The target is a virion structural protein. Its binding site combines a strand available for backbone pairing, a helix bearing both nonpolar and charged side chains, and residues near each end of the chain.

Target sequence: MWPFKKKKPVNPLYPNPQPCNFRLVSYRWKCKDGSNGYGHIYMQSNPGVDGDQLTKRDIDAIIGIIKRGIVSEYNSLGPDVTILSITYLSYMTESEFYA

Starting binder, an 88-residue minibinder: QRRLAPGVTLEGARRSDGGRLELKVRAEATSPEMIRLAREAAIRFAARNADGTGPARINLPLTDPESDFGFHLTREPYVDPRDAPRLQ

Folding the sequences together gives this model.
């Protein structure tokens, strides 16, 4: 009976049973008007994709997506975004990750 | 599924263990304007359905699931539904 696994809570809003790799993207932003801040966003690789070999194109895309999120939420003037880290979190289903 | 606004779909809603409202929302495009409109629509929906349980959790993907990137980015802020009037 080794090992025992505790049943994890799940989120029924996420029906896809395929596990994927989840990462945390931490970033800093700064706008021309002097406003600035920090944030984070979740990244998940498509099913079957490891995601540990991000290219410069991928990094540029991530930065662009974060800029769009800040602009759309705060109507900020073209934020300058710096990725601080991309940290591996887990390999699990969306239902488990967002439980 | 429910349409919250043109191009904005509520894919699901539930209440978590503490009764807090959780929304899964999708915009038809990931342009800055569509993401802002999707977030605003989700907040208005949360405000109409709030029952004093505190801030709602809104899951909003920032990437098109059919894009050629091998990953998806999602922002999931907790938003106080009472902030809806400040959005206009």
């Amino acid at each position: 009976m080794w090992p025992f696994k505790k049943k994890k809570p799940v989120n029924p809003l996420y029906p896809n049973p395929q596990p994927c790799n989840f990462r945390l993207v931490s970033y800093r932003w700064k706008c021309k008007d002097g406003s600035n801040g920090y944030g984070h966003i979740y990244m998940q690789s498509n099913p079957g994709v490891d995601g540990d070999q991000l290219t410069k194109r991928d990094i540029d895309a991530i930065i662009g997506i974060i800029k769009r999120g800040i602009v759309s939420e705060y109507n900020s003037l073209g934020p300058d975004v710096t990725i601080l880290s991309i940290t591996y979190l887990s390999y699990m289903t969306e239902s488990e990750f967002y439980a | 599924q429910r349409r919250l606004a043109p191009g904005v779909t509520l894919e699901g809603a539930r209440r978590s263990d503490g009764g807090r409202l959780e929304l899964k929302v999708r915009a038809e495009a990931t342009s800055p304007e569509m993401i802002r409109l999707a977030r605003e629509a989700a907040i208005r929906f949360a405000a109409r359905n709030a029952d004093g349980t505190g801030p709602a959790r809104i899951n909003l993907p920032l990437t098109d699931p059919e894009s050629d990137f091998g990953f998806h980015l999602t922002r999931e802020p907790y938003v106080d539904p009472r902030d809806a009037p400040r959005l206009q």

At the start, the binder's fifth strand pairs with the target's Tyr42 and Gln44, its first helix rests against target Arg68, Val71 and Ser72, and its second and third strands meet the target loop from Asn11 to Tyr14. Every structure and effect described here is computed, not measured. Each variant is made from the current lead, the best design so far, and its replacements carry forward only if it improves on that lead.

## Variant 1

Pro32, in the binder's first helix, touches target Arg68, Val71 and Ser72. In the fifth strand, Asp68 forms a salt bridge with target Arg57, and Gly70 pairs with the backbone of target Asn46. Is Pro32Ala/Asp68Gly/Gly70Arg an upgrade?

Result: Yes, a predicted upgrade, and all three replacements carry forward. The binder shifts position, Ala32 keeps the proline's contacts, and Gly68 has no lasting partner. Arg70 lies against target Gln44, pairs with its backbone and forms a salt bridge with target Glu94. The new pairing may suit the site better, but no single replacement can be credited.

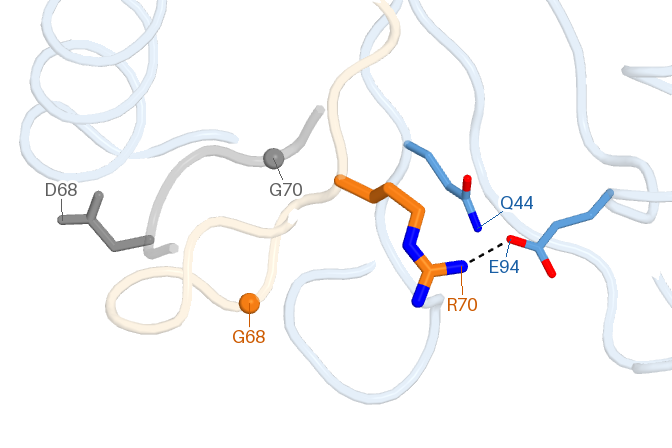
Gly70Arg and Asp68Gly with target Gln44 and Glu94, the old binder overlaid on the new pose, with old side chains gray, new ones orange and target residues blue. Here and below, any dashes link polar atoms that lie close in one sampled model; the discussion ignores those that don't recur across predictions.

## Variant 2

Ser67, in a binder loop, only grazes target Val49 and Ala61. Does Ser67Leu make a worse binder than the current lead?

Result: No, it is predicted to bind about the same. Leu67 rests against target Asp58 and Ala61, while binder Phe71 loses target Ile41. The gain and loss may cancel.

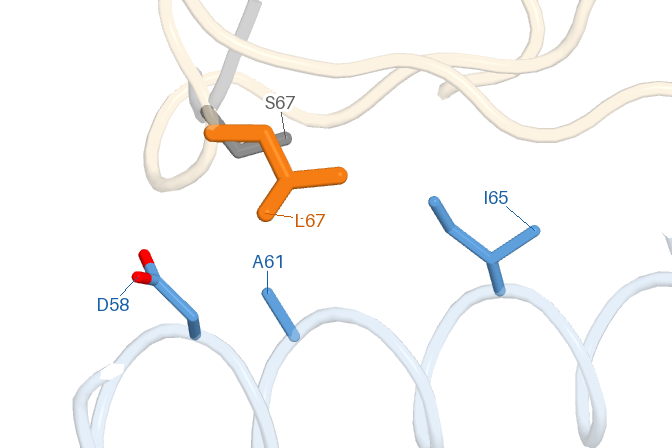
Ser67Leu with target Asp58, Ala61 and Ile65.

## Variant 3

Leu23, in the binder's third strand, brushes target Leu13. Arg36, in the first helix, hydrogen-bonds to the backbone of target Val71 and Ser72, and Arg75, in the fifth strand, forms a salt bridge with target Glu73. Does Leu23Asn/Arg36Gln/Arg75Lys raise binding?

Result: It doesn't; it lowers predicted binding sharply. The binder cannot be placed reliably, so its new contacts are unknown. A polar asparagine at position 23 may unsettle the fold, though that replacement is not tested alone.

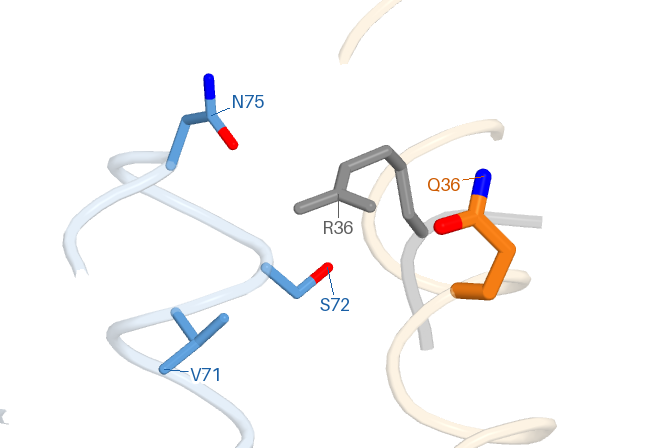
Arg36Gln with target Val71, Ser72 and Asn75.

## Variant 4

Lys24, in the binder's third strand, lies along target Leu13 and Tyr14 and hydrogen-bonds to the Leu13 backbone. Is Lys24Phe an upgrade?

Result: No, a predicted downgrade. Phe24 keeps the packing and adds target Tyr98, but its ring cannot donate the hydrogen bond. That bond may be worth more than the extra nonpolar contact.

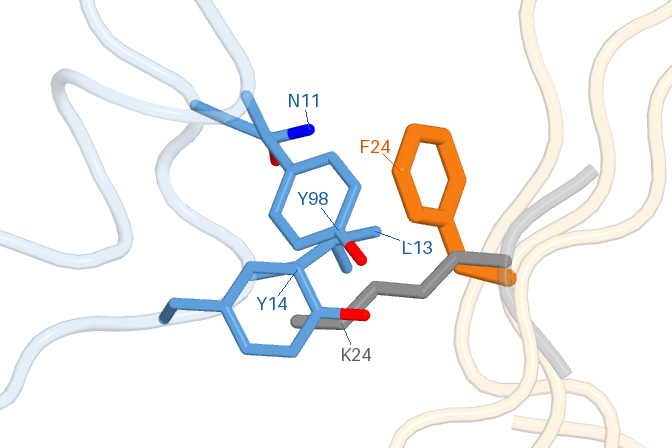
Lys24Phe with target Asn11, Leu13, Tyr14 and Tyr98, the old binder overlaid on the new pose.

## Variant 5

Glu22, in the binder's third strand, hydrogen-bonds to target Asn11 and touches Leu13, while Asn59, in the fourth, skims the same loop. Phe69, in the fifth, sits against target Met43, Ser45 and Asp58. Is the binder worse after Glu22Asn/Asn59Met/Phe69Val?

Result: Yes, it is predicted to bind worse. Met59 gains packing against target Tyr14, but Asn22 hardly reaches the loop and Val69 retains only target Asp58. Shortening these two side chains probably costs more than the methionine adds.

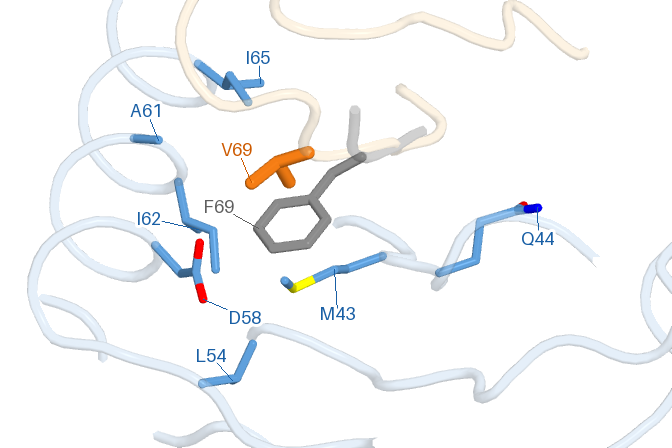
Phe69Val with target Met43, Leu54, Asp58 and their neighbours.

## Variant 6

The binder's helical Arg36 bonds to the backbone of target Val71 and Ser72. In the fifth strand, Arg70 pairs with target Gln44 and Glu94, and Thr74 touches target His40 and bonds to its backbone. Can you say whether Arg36Ser/Arg70Phe/Thr74His raises binding?

Result: It doesn't; predicted binding falls. Ser36 merely touches target Ser72, Phe70 keeps target Gln44 but gives up the salt bridge, and His74 leans on target Tyr42 instead of His40. The lost polar contacts are a plausible cause, though their shares cannot be separated.

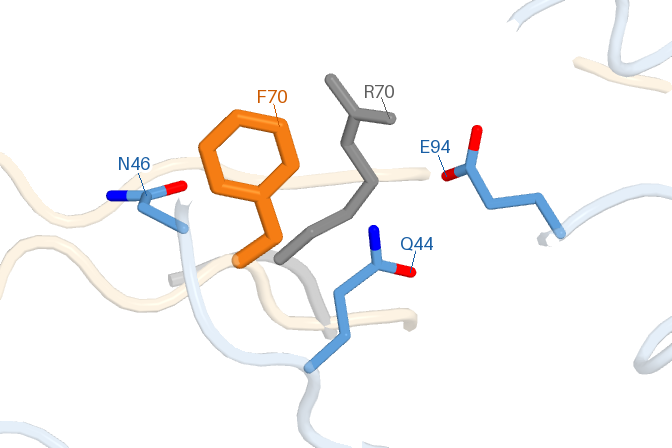
Arg70Phe with target Gln44, Asn46 and Glu94.

## Variant 7

In the binder's strands, Glu22 bonds to target Asn11, and Phe69 covers target Met43, Ser45 and Asp58. In its first helix, Ile35 rests on target Arg68 and Ser72. Is Glu22Ile/Ile35Glu/Phe69Leu an upgrade?

Result: No, a large predicted downgrade, with no trustworthy arrangement of the complex. Ile22 cannot make a side-chain hydrogen bond, Glu35 puts a charge at a nonpolar position, and Leu69 is smaller than the ring it replaces. Any of these could contribute.

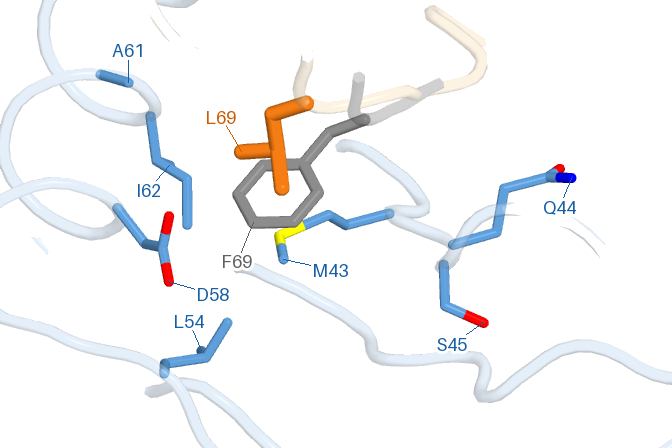
Phe69Leu with target Met43, Ser45, Asp58 and their neighbours.

## Variant 8

Ala13, in the binder's second strand, has only a glancing contact with target Leu13. Does Ala13Ser make a worse binder than the current lead?

Result: Yes, it is predicted to bind far worse. Ser13 presses against target Leu13, while binder Arg14 loses its packing with target Pro12 and Leu13. New hydrogen bonds from binder Arg15 and Arg39 do not compensate. The hydroxyl may disturb the fit against the loop, although the contacts do not fully explain so large a drop.

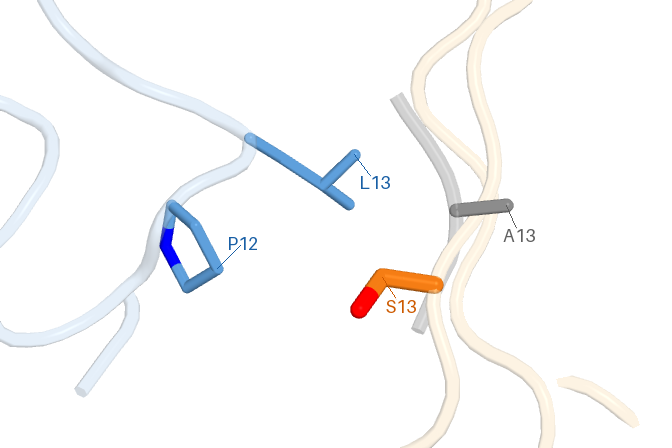
Ala13Ser with target Pro12 and Leu13, the old binder overlaid on the new pose.

## Variant 9

Arg36, in the binder's first helix, touches target Ser72 and bonds to the target backbone at Val71 and Ser72. Does Arg36Ile raise binding?

Result: It doesn't; predicted binding is flat. Ile36 still touches target Ser72 but makes neither hydrogen bond. Those bonds appear dispensable, which suggests that the losses in variants 3 and 6 owe more to the other replacements.

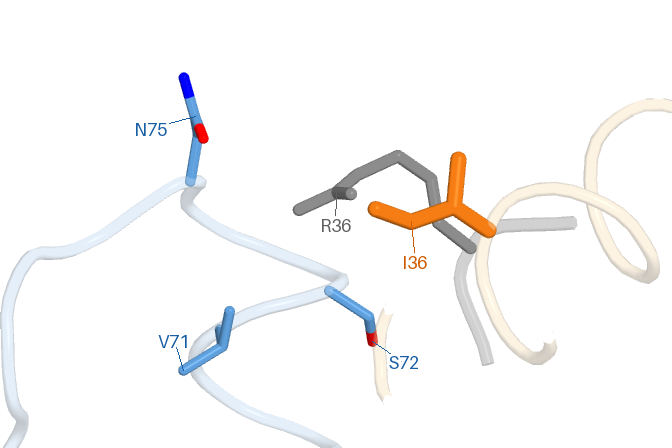
Arg36Ile with target Val71, Ser72 and Asn75.

## Variant 10

Arg75, in the binder's fifth strand, lies against target Glu73 and forms a salt bridge with it. Is Arg75Ile an upgrade?

Result: No, more of a sidegrade in the prediction. Ile75 finds no consistent target partner. The salt bridge may add little, as is common when water competes for the charges, or a new hydrogen bond from binder Arg70 to target Asn46 may offset its loss.

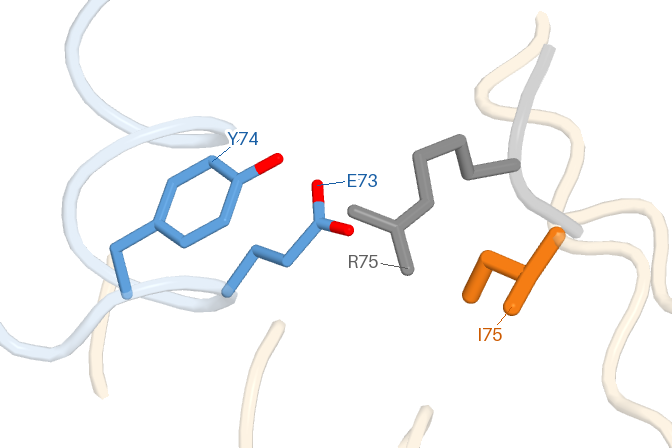
Arg75Ile with target Glu73 and Tyr74.

## Variant 11

The binder's helical Ile35 touches target Arg68 and Ser72. In the fifth strand, Phe71 nestles among target Ile41, Met43, Ile62 and Ile65, while His72 touches and hydrogen-bonds to target Tyr42 and Tyr98. Is the binder worse after Ile35Trp/Phe71Ser/His72Ile?

Result: No, it is predicted to bind about the same. In a shifted pose, Trp35 only grazes target Ser72, Ser71 touches target Met43 and bonds to the Tyr42 backbone, and Ile72 rests on target Tyr98. Binder Phe69 picks up target Ile62. The rearrangement may compensate, but the contacts do not make clear why so much lost packing is tolerated.

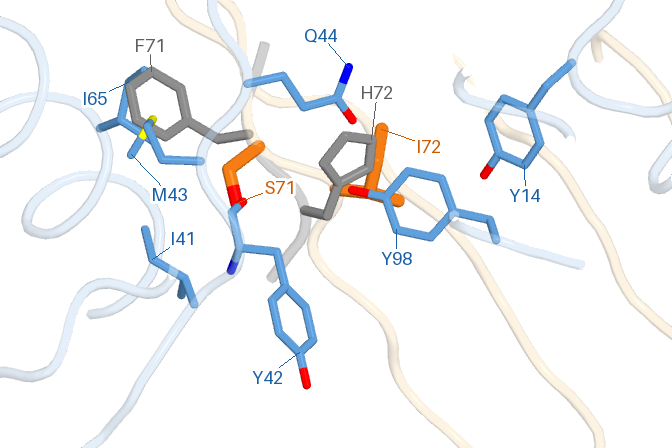
Phe71Ser and His72Ile with target residues including Ile41, Tyr42, Met43, Ile65 and Tyr98.

## Variant 12

The current lead still has Ile35 in its first helix, against target Arg68 and Ser72. Can you say whether Ile35Trp alone raises binding?

Result: It doesn't; it lowers predicted binding greatly. Trp35 scarcely meets target Ser72, and hydrogen bonds are lost from binder Ala29 to target Arg68 and from binder Arg36 to target Val71. The bulky ring probably fits poorly here. Variant 11 loses those bonds too, so its other replacements and shifted pose may be what offsets the tryptophan.

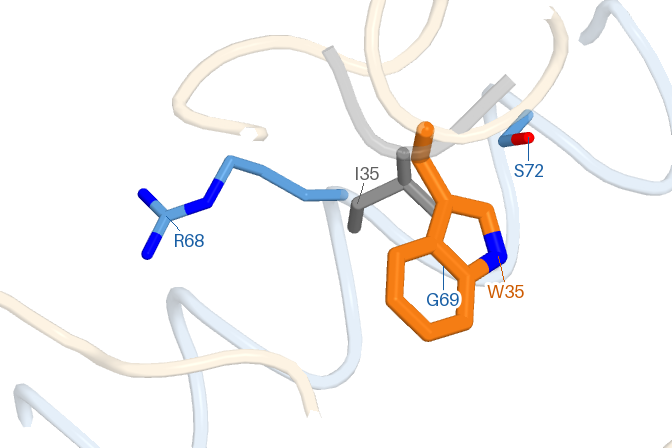
Ile35Trp with target Arg68, Gly69 and Ser72.

## Variant 13

Phe69, in the binder's fifth strand, contacts target Met43, Ser45 and Asp58. Is Phe69Arg an upgrade?

Result: Yes, a predicted upgrade, and this variant becomes the current lead. Arg69 still lies against target Met43 and Asp58, and it adds salt bridges with target Asp52 and Asp58 and a hydrogen bond to the target's Gln53 backbone. Its long stem seems to preserve packing while its charged tip satisfies the acidic residues, apparently outweighing repulsion from nearby target Arg23. Neither the valine nor the leucine tried earlier offers that combination.

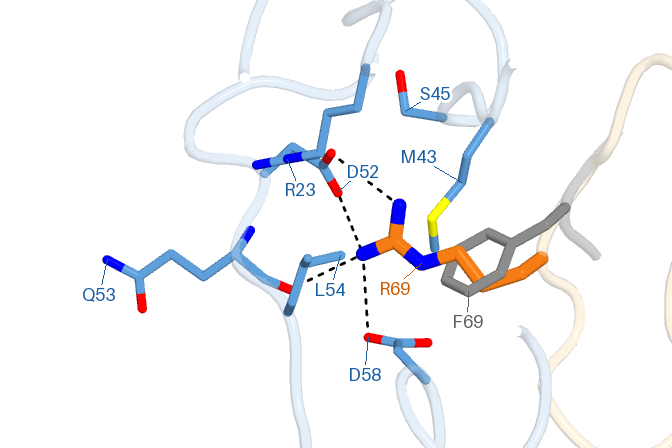
Phe69Arg with target residues including Arg23, Met43, Asp52, Gln53 and Asp58.

## Variant 14

Thr30, in a binder loop, hydrogen-bonds through its backbone to target Arg68. Does Thr30Val make a worse binder than the current lead?

Result: No, it is expected to bind about the same. Val30 keeps the bond, probably because valine resembles threonine in shape and the contact does not use the hydroxyl.

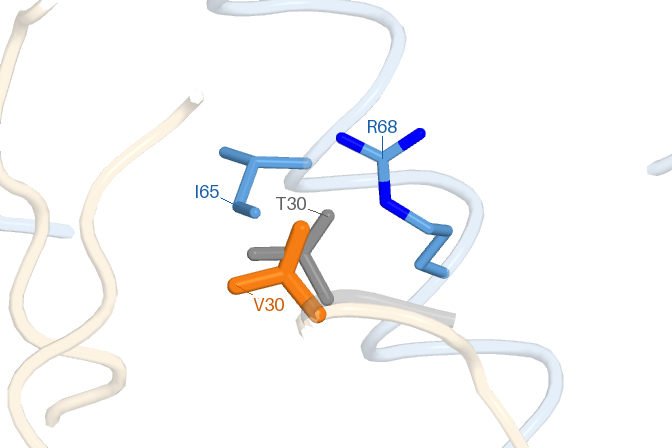
Thr30Val with target Ile65 and Arg68.

## Variant 15

In the binder's third strand, Glu22 bonds to target Asn11 and Lys24 to the backbone of target Leu13. In the fifth, His72 now bonds to target Tyr14, touches Tyr14 and Tyr98, and pairs with the target's Tyr42 backbone. Does Glu22Lys/Lys24Tyr/His72Asp raise binding?

Result: It doesn't; predicted binding drops steeply. Lys22 has no stable contact, and Tyr24 lies on target Leu13 and Tyr14 without the hydrogen bond. Asp72 holds target Tyr42 and Tyr98 but releases Tyr14. Each replacement removes a bond to the same target loop, so the damage may be cumulative.

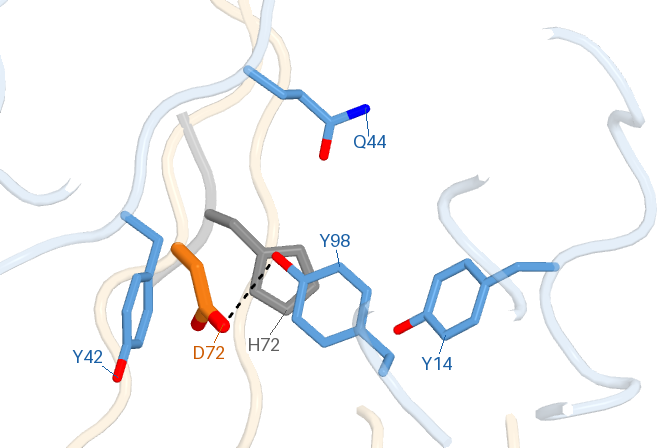
His72Asp with target Tyr14, Tyr42, Gln44 and Tyr98.

## Variant 16

Pro85, in a loop near the binder's C-terminus, has no persistent contact with the target. Is Pro85Ala an upgrade?

Result: No, more of a predicted sidegrade. Ala85 is equally unengaged, so the position probably lies too far from the interface to matter.

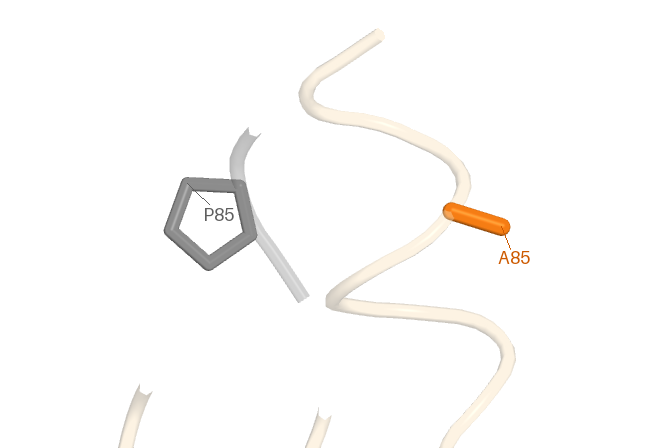
Pro85Ala, the old binder overlaid on the new pose, with no target residue near enough to draw.

## Variant 17

Lys24, in the binder's third strand, still touches target Leu13 and Tyr14 and bonds to the Leu13 backbone. Is the binder worse after Lys24Ile?

Result: Yes, it is predicted to bind worse. Ile24 keeps the packing without the hydrogen bond, and binder Arg57 loses its bond to the backbone of target Ala99. As with phenylalanine and tyrosine here, packing alone seems unable to replace the lysine's amino group.

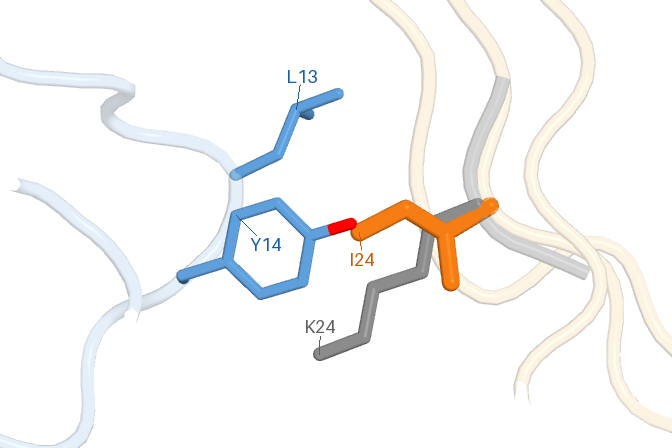
Lys24Ile with target Leu13 and Tyr14.

## The design and its lessons

The best design overall is variant 13, which carries Pro32Ala/Asp68Gly/Phe69Arg/Gly70Arg. It is predicted to bind better than the starting binder, and its interface is modelled with confidence.

Final sequence: QRRLAPGVTLEGARRSDGGRLELKVRAEATSAEMIRLAREAAIRFAARNADGTGPARINLPLTDPESGRRFHLTREPYVDPRDAPRLQ

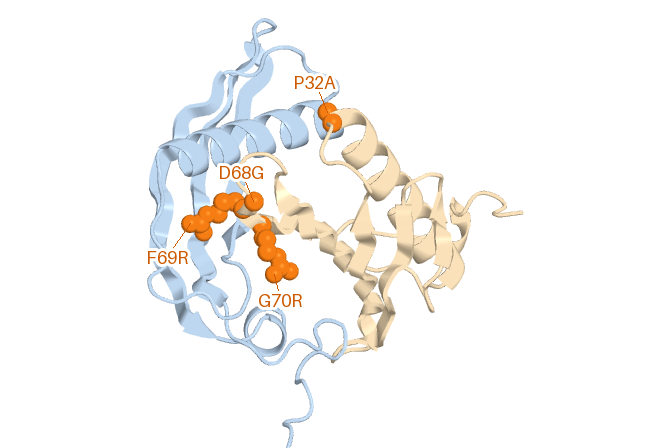
The whole final complex, with the target pale blue, the binder pale orange and the side chains that differ from the start as orange spheres.

The predictions favor a binder whose fifth strand pairs with the target backbone at Tyr42 and Gln44 and offers long, positive side chains to the acidic residues nearby. Binder Arg69, facing target Asp52 and Asp58, has the clearest support, while Arg70, facing target Glu94, is supported only by combined replacements. Binder Phe71 fills the nonpolar patch around target Met43 and Ile62, although one rearranged variant manages without it.

At the target loop from Asn11 to Tyr14, the predictions favor a small alanine at binder position 13 and side chains that both pack and hydrogen-bond: binder Lys24 above all, and probably Glu22 and His72. Against the target helix, they favor a compact nonpolar residue such as isoleucine at binder position 35. Binder positions 30, 36, 75 and 85 tolerate the single replacements tried. The changes to avoid are serine at 13, tryptophan alone at 35, and trading hydrogen bonds to the target loop for nonpolar bulk.